Scientist: The target is a four-helix bundle protein from a Lentimicrobiaceae bacterium, possibly just one domain of it: MRNYRSYDFWKDSLILAKTIYQLTDSFPKYDAIINQMQRAAISIPSNIAEGSSRSSLNDFARYLEISIGSLYELETQIELSYMLKYINKTEYNDLIVNIQSIEKRLHSFIKKIRSIN

The starting binder is a nanobody, numbered sequentially along its chain: QVQLQESGGGLVQAGGSLRLSCAASGYSLSGYSMGWYRQAPGKEREFVAAISASGGTSYADSVKGRFTISRDNAKNTVYLQMNSLKPEDTAVYYCAAFQLRPKFVDYWGQGTQVTVSS

Predicted complex (target, then binder):
């Protein structure tokens, strides 16, 4: 039985989603990127949790790959936000380090799941 | 669950030095900013220093030039080197972790007492 609440990458991705909501509160109002970033950020912990309910390890891994896809999407949107000057260089650098930390832990965890045979 | 544990506090004479350590257990906080806050009796908790996930540092004006924050991600540990200590530096020092903005602390340590005698 999987306890998704105990996964560090679930906890960190949920806090990341909160951070994105706080960050985008300072963006130009009604910019479409706000909703896109928030949706991508929410999708990360949501797919971790949903995947933990699946009976097969292959299904679990597939949901975790969806979370990685959402991390890449969010990373691209952070890059664009920096290019648009919605965030400064320090914010950009810190967000990238945070996102890449979660990516690495998810990739490592997926590798472990797929090696069980 | 992440737990932050401070160490290195104690009693020191004015003009002396202490080095605080904060070890995180449970998992890596390399994606977090780490900081130190302090609270004197009857006063509000105040920001002291922070080191961002990308390595940028910031300090409260009252400690600039005397305190140095650093981190060792391999050891999952943040340090505060406190030099030229003054009686007004006496406080409980708290380690904290946050993801960008220091006003939104995500994890707090239990605190370590620093007492500076004249």

Where do they meet?

Colleague: On a mostly helical face of the target, roughly from Asp8 to Leu23 and from Glu91 to Ser101. All the structures and rankings here come from computation, and no affinity is measured. Each variant is compared with the parent, meaning the best design so far.

Scientist: Take S54A with D106N. The binder's Ser54, in CDR2, rests on target Asn93 and hydrogen-bonds to Asp94. Its Asp106, in CDR3, touches target Ile15 and forms a salt bridge with Lys18.

Colleague: The variant ranks far worse, with no reliable binding pose. Alanine lacks the hydroxyl and asparagine lacks the charge, so either loss could be responsible.

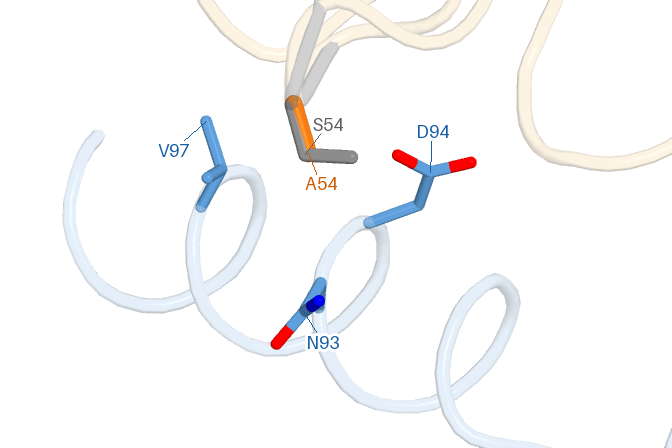
S54A near target Asn93, Asp94 and Val97, with the old side chain gray, the new one orange and target residues blue. These views use one predicted model apiece and draw its polar contacts as dashes; the description keeps to bonds found in a majority of the models.

Scientist: What about G56S with Q99L? Gly56 in CDR2 has no lasting contact. Gln99 in CDR3 lies against target Ile15 and hydrogen-bonds to Thr19, Asn98 and the backbone of Asp12 and Leu16.

Colleague: Predicted affinity is higher, and this becomes the parent. Leu99 nestles against target Ile15, Leu16, Thr19 and Asn98, and the binder's Gly31 gains a backbone hydrogen bond to that asparagine. Ser56 only grazes target Thr90. A nonpolar side chain plausibly suits this largely greasy patch, though the two changes aren't separated.

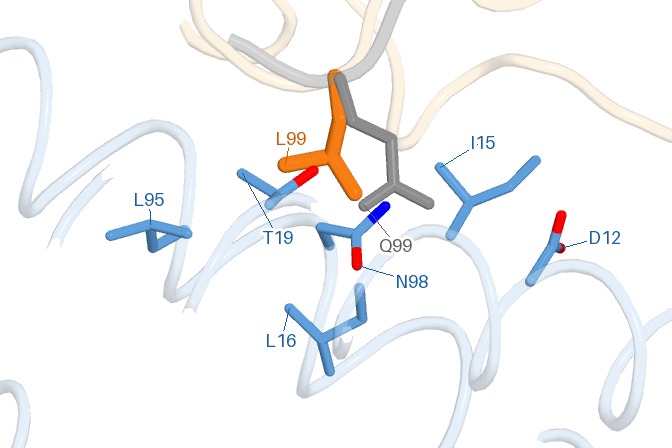
Q99L among target Asp12, Ile15, Leu16, Thr19, Leu95 and Asn98.

Scientist: And A53T, where the CDR2 alanine sits against target Val97?

Colleague: It ranks far worse. Thr53 makes a hydrogen bond to target Asp94, but the binder's Ser52 and Ser54 lose theirs. The branched side chain may push the loop out of place.

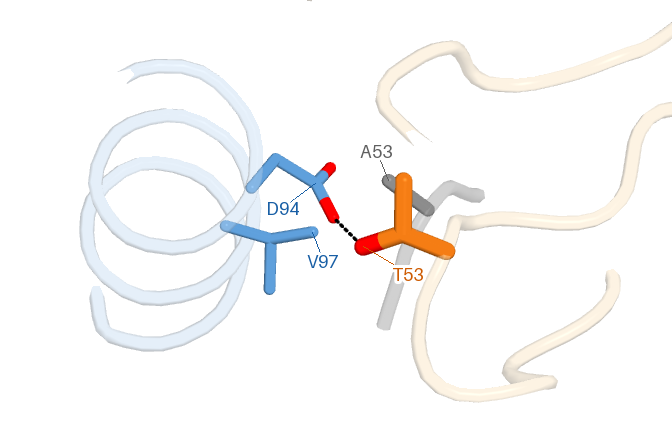
A53T beside target Asp94 and Val97.

Scientist: In this parent, Arg101 of CDR3 hydrogen-bonds to the backbone of target Gln22, touches Leu23 and pairs with Glu91. What does R101Q do?

Colleague: The ranking is about the same, so the parent stays. Gln101 merely brushes target Glu91, which suggests that the salt bridge adds little, perhaps because water competes for both charges.

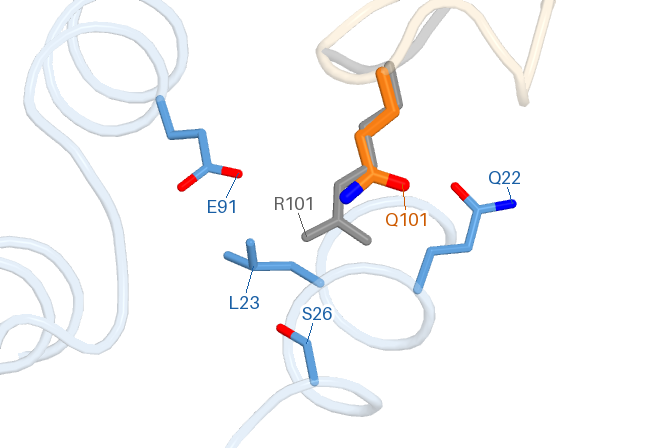
R101Q near target Gln22, Leu23, Ser26 and Glu91.

Scientist: How about Y27K with Y32N, in CDR1? Both tyrosines lean on target Asp12 and hydrogen-bond to it. Tyr27 also touches target Asp8, and Tyr32 touches Ile15.

Colleague: Predicted affinity is much lower, and the pose becomes uncertain. Lysine might seem suited to nearby aspartates, but the pair of changes removes both rings, which probably supply a broad packing surface.

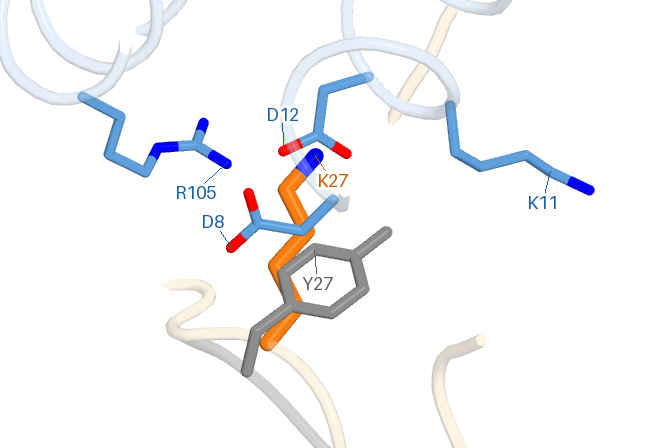
Y27K laid onto the parent's pose, near target Asp8, Lys11, Asp12 and Arg105.

Scientist: Suppose Y27K comes with S54N, replacing the tyrosine on target Asp8 and Asp12 and the serine on Asn93 and Asp94.

Colleague: That ranks far worse too, without a dependable pose. Lys27 is common to both variants, but each has a second change, so its share is unknown.

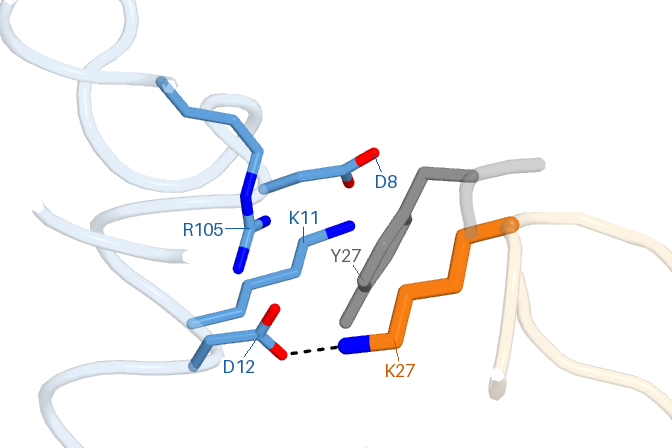
Y27K with target Asp8, Lys11, Asp12 and Arg105.

Scientist: Then Y32Q with R101K? Tyr32 contacts target Asp12 and Ile15, while Arg101 reaches Gln22, Leu23 and Glu91.

Colleague: The variant ranks much worse and has no convincing placement. Lysine keeps the charge, and glutamine is tolerated at binder position 101, so losing the Tyr32 ring is the likelier cause.

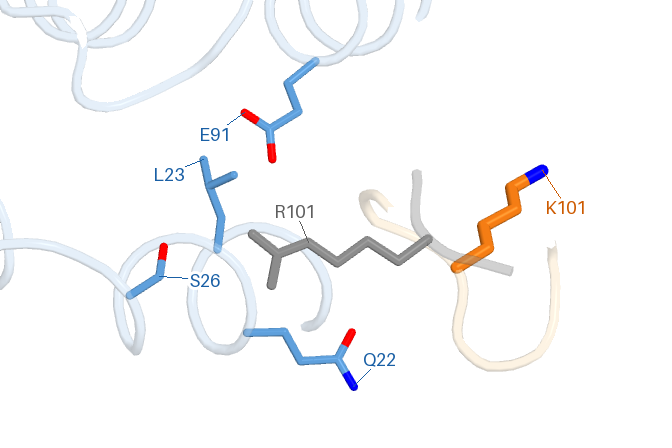
R101K near target Gln22, Leu23, Ser26 and Glu91.

Scientist: What does L99T do by itself? The leucine lies against target Ile15, Leu16, Thr19 and Asn98.

Colleague: Predicted affinity is lower. Thr99 still touches target Thr19 and Asn98, even hydrogen-bonding to Thr19, but it no longer reaches Ile15 or Leu16. The new bond apparently cannot repay the lost hydrophobic packing.

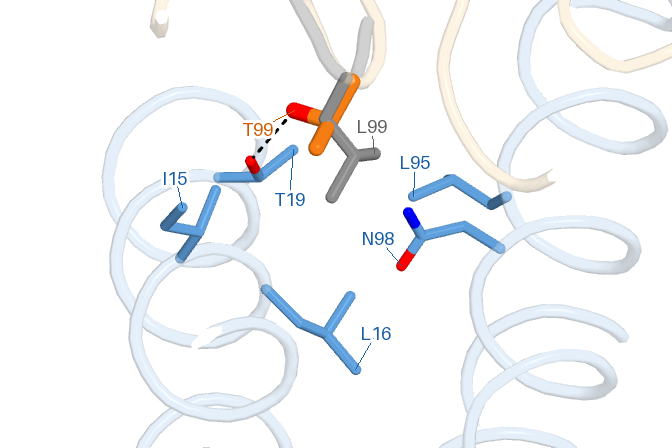
L99T among target Ile15, Leu16, Thr19, Leu95 and Asn98.

Scientist: And that same change, L99T, together with F104W? Phe104, also in CDR3, rests on target Gln22.

Colleague: This ranks about level with the parent, which stays. Thr99 again touches only target Thr19 and Asn98, while Trp104 covers Gln22 and Leu23. The binder's Leu100 also takes over the Leu23 contact from Arg101. Since L99T alone ranks worse, the larger ring seems to make up the difference.

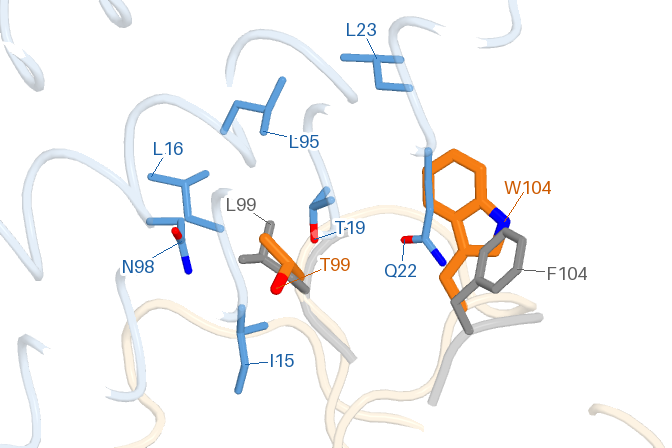
L99T and F104W with target Ile15, Leu16, Thr19, Gln22, Leu23, Leu95 and Asn98.

Scientist: Ser33 in CDR1 only skims target Asp94. What happens with S33G?

Colleague: Predicted affinity is essentially unchanged, and the change isn't kept. Gly33 makes no persistent contact, but the serine probably offers little to lose.

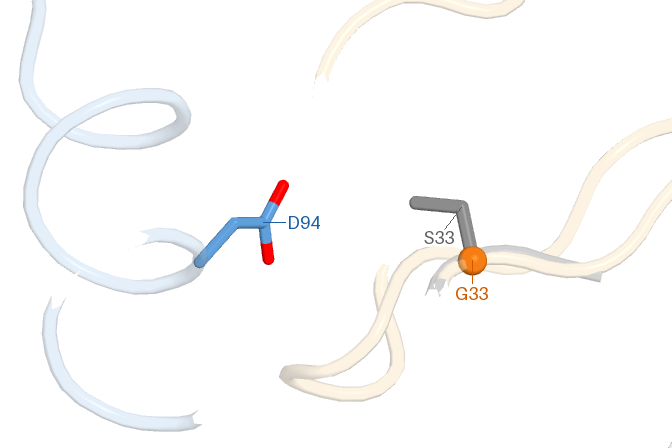
S33G beside target Asp94.

Scientist: Consider Y32R with L99S. Tyr32 meets target Asp12 and Ile15, and Leu99 meets Ile15, Leu16, Thr19 and Asn98.

Colleague: It ranks far worse, with no trustworthy pose. Arginine could in principle pair with target Asp12, but both changes remove nonpolar surface around Ile15, and either might be too costly.

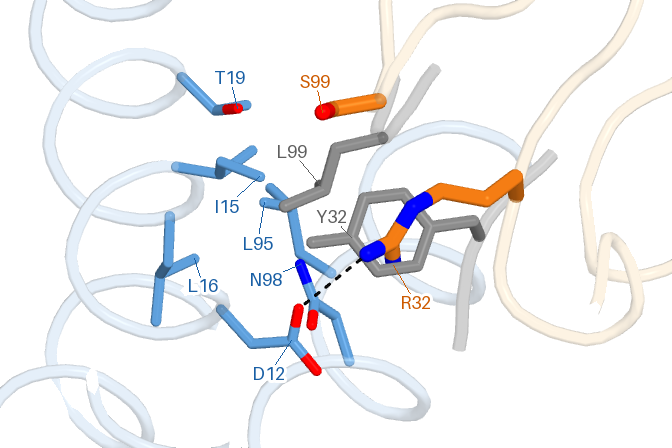
Y32R and L99S with target Asp12, Ile15, Leu16, Thr19, Leu95 and Asn98.

Scientist: What about F104D, replacing the ring on target Gln22 with an acid?

Colleague: The ranking hardly moves, and the parent stays. Asp104 still touches target Gln22. The position seems exposed enough to accept a charge, with phenylalanine contributing little and tryptophan helping by reaching farther.

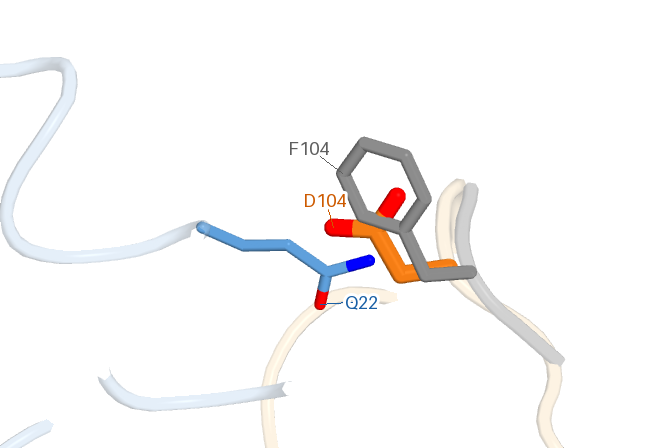
F104D beside target Gln22.

Scientist: Take G31D with R101P. Gly31 in CDR1 hydrogen-bonds through its backbone to target Asn98, and Arg101 contacts Gln22, Leu23 and Glu91.

Colleague: Predicted affinity is far lower, and no clear pose emerges. Proline may distort CDR3, or aspartate may bring a charge too close to the target helix. This variant can't distinguish them.

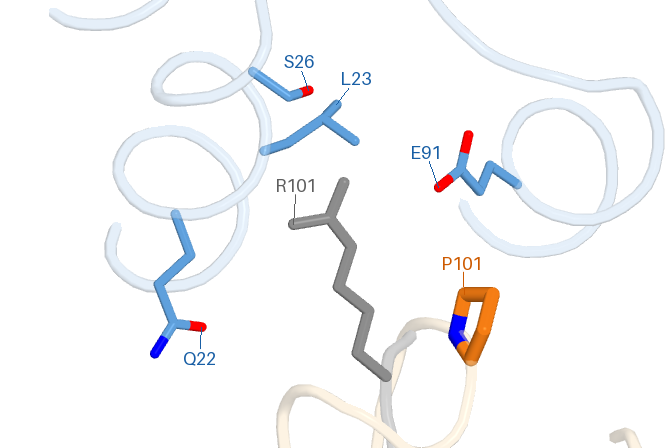
R101P near target Gln22, Leu23, Ser26 and Glu91.

Scientist: And S30W with L99H? Ser30 in CDR1 just brushes target Val97, and Leu99 sits on Ile15, Leu16, Thr19 and Asn98.

Colleague: The pair ranks much worse. Trp30 lies on target Val97 and Ser101, while His99 touches Ile15 and hydrogen-bonds to Thr19 and Asn98 but misses Leu16. The binder's Tyr32 loses target Asp12, and its Ala53 loses target Val97. One or both new rings may be shifting the neighboring loops.

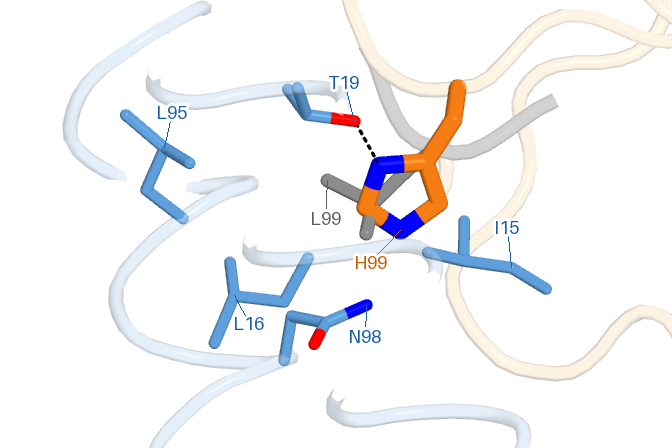
L99H among target Ile15, Leu16, Thr19, Leu95 and Asn98.

Scientist: How does G31Y fare, at the glycine whose backbone bonds to target Asn98?

Colleague: It ranks worse. Tyr31 reaches target Ser101, but the Asn98 bond disappears, as does the contact of binder Ala53 with target Val97. The ring is probably too bulky to let the loops sit close.

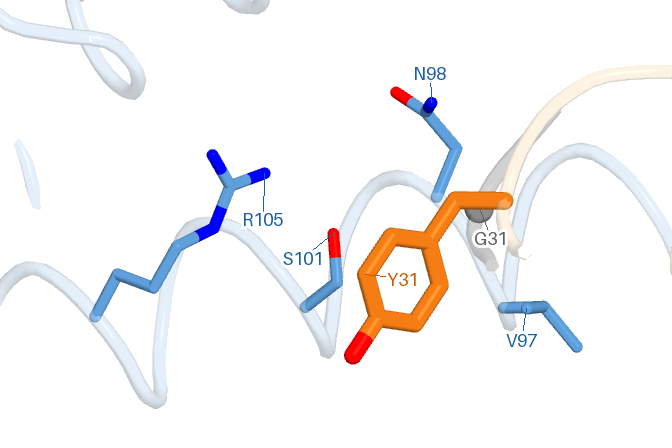
G31Y near target Val97, Asn98, Ser101 and Arg105.

Scientist: What of S54D with L99N? Ser54 contacts target Asn93 and Asp94, and Leu99 covers the patch around Ile15 and Leu16.

Colleague: Predicted affinity is much lower, with no credible pose. Asp54 could repel target Asp94, and Asn99 would put a short polar group against nonpolar side chains. Both are plausible causes.

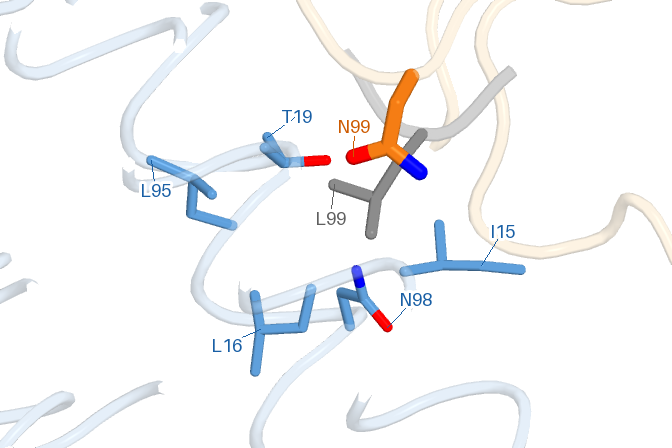
L99N among target Ile15, Leu16, Thr19, Leu95 and Asn98.

Scientist: And G31S, again at the glycine bonded to target Asn98?

Colleague: This ranks better and becomes the parent. Ser31 hydrogen-bonds to target Asn98 and fits against both it and Val97. Serine seems small enough to add contact where tyrosine crowds the interface.

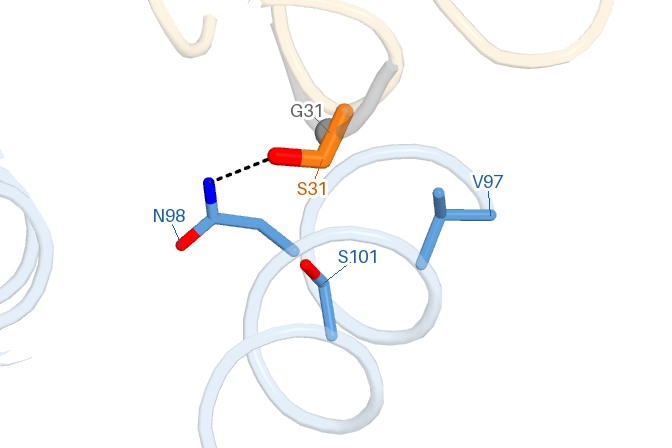
G31S beside target Val97, Asn98 and Ser101.

Scientist: What about Y27F with S54Y? Tyr27 touches target Asp8 and Asp12, hydrogen-bonding to the latter, and Ser54 hydrogen-bonds to target Asp94.

Colleague: The variant ranks far worse. Phe27 makes no lasting contact, and Tyr54 rests on target Asn93 without the Asp94 bond. The binder's Ser52 also loses its bond to target Asp94, and Arg101 its bond to the Gln22 backbone. Such scattered losses suggest that the whole binder shifts, though either change could cause that.

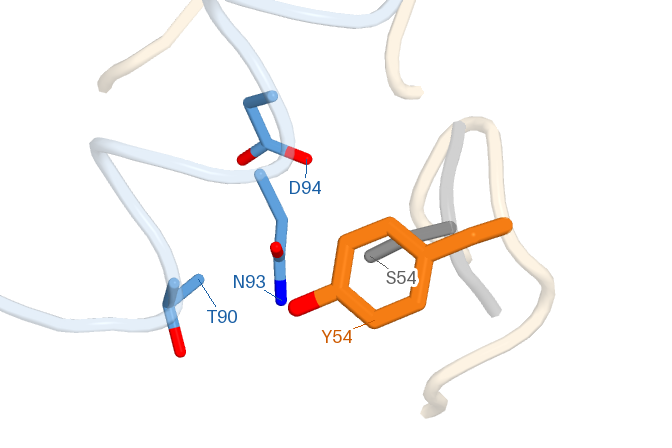
S54Y near target Thr90, Asn93 and Asp94.

Scientist: And Y27W with F104W? Tyr27 has those contacts with target Asp8 and Asp12, and Phe104 rests on target Gln22.

Colleague: Predicted affinity is higher, and both changes are kept. Trp27 gives up target Asp12 but spreads across Ser6, Tyr7, Asp8 and Lys11. Trp104 covers target Thr19, Gln22 and Leu23, and the binder's Leu100 reaches Leu23 too. Meanwhile binder Ser52 and Ser54 lose their bonds to target Asp94, and Ser31 packs less against Asn98. The broad rings probably outweigh those losses, but the separate effect of Trp27 is unknown.

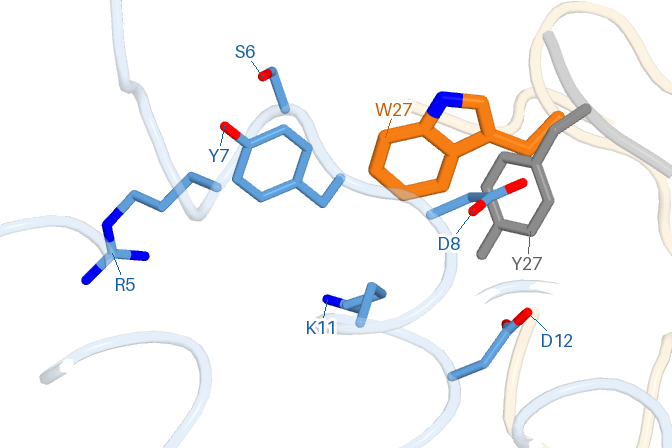
Y27W with target Arg5, Ser6, Tyr7, Asp8, Lys11 and Asp12.

Scientist: Which design is best overall?

Colleague: That last variant, which carries Y27W, G31S, G56S, Q99L and F104W. It ranks far better than the starting design, and its interface is predicted with confidence.

Its sequence is: QVQLQESGGGLVQAGGSLRLSCAASGWSLSSYSMGWYRQAPGKEREFVAAISASGSTSYADSVKGRFTISRDNAKNTVYLQMNSLKPEDTAVYYCAAFLLRPKWVDYWGQGTQVTVSS

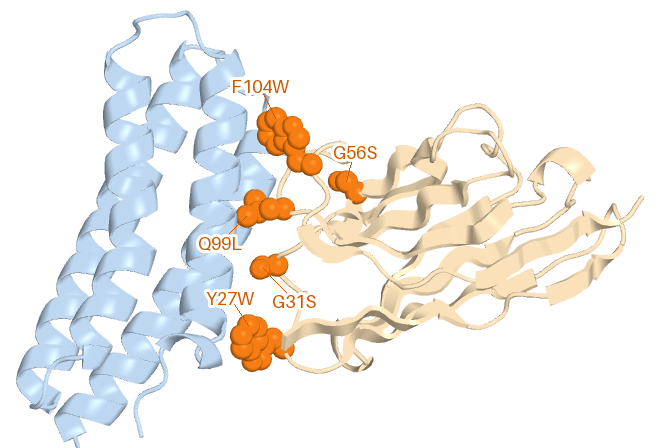
The final complex, with the target pale blue, the binder pale orange and side chains that differ from the start as orange spheres.

Scientist: So what does this target want from a binder?

Colleague: The predictions favor an interface carried by CDR3 and CDR1. At its center, binder Leu99 covers target Ile15 and Leu16, and Leu100 lies on target Thr19, Leu23, Glu91 and Leu95. Tryptophans at binder positions 27 and 104 extend the packing on either side, although 104 tolerates other chemistry.

They also favor a small serine at binder position 31, bonded to target Asn98, and Tyr32, bonded to target Asp12. The binder's Asp106 pairs with target Lys18 and joins Tyr107 against target Ile15, though neither is changed alone. Binder Arg101 pairs with target Glu91, but glutamine serves about as well.

The things to avoid are a short polar residue at binder position 99, a bulky ring at 31 and threonine at 53. Replacing Tyr32 or Ser54 also calls for caution: every such variant ranks far worse, but always with a second change, and the best design does without the Ser54 hydrogen bond. Overall, the predictions favor close, broad packing over extra hydrogen bonds that displace existing contacts.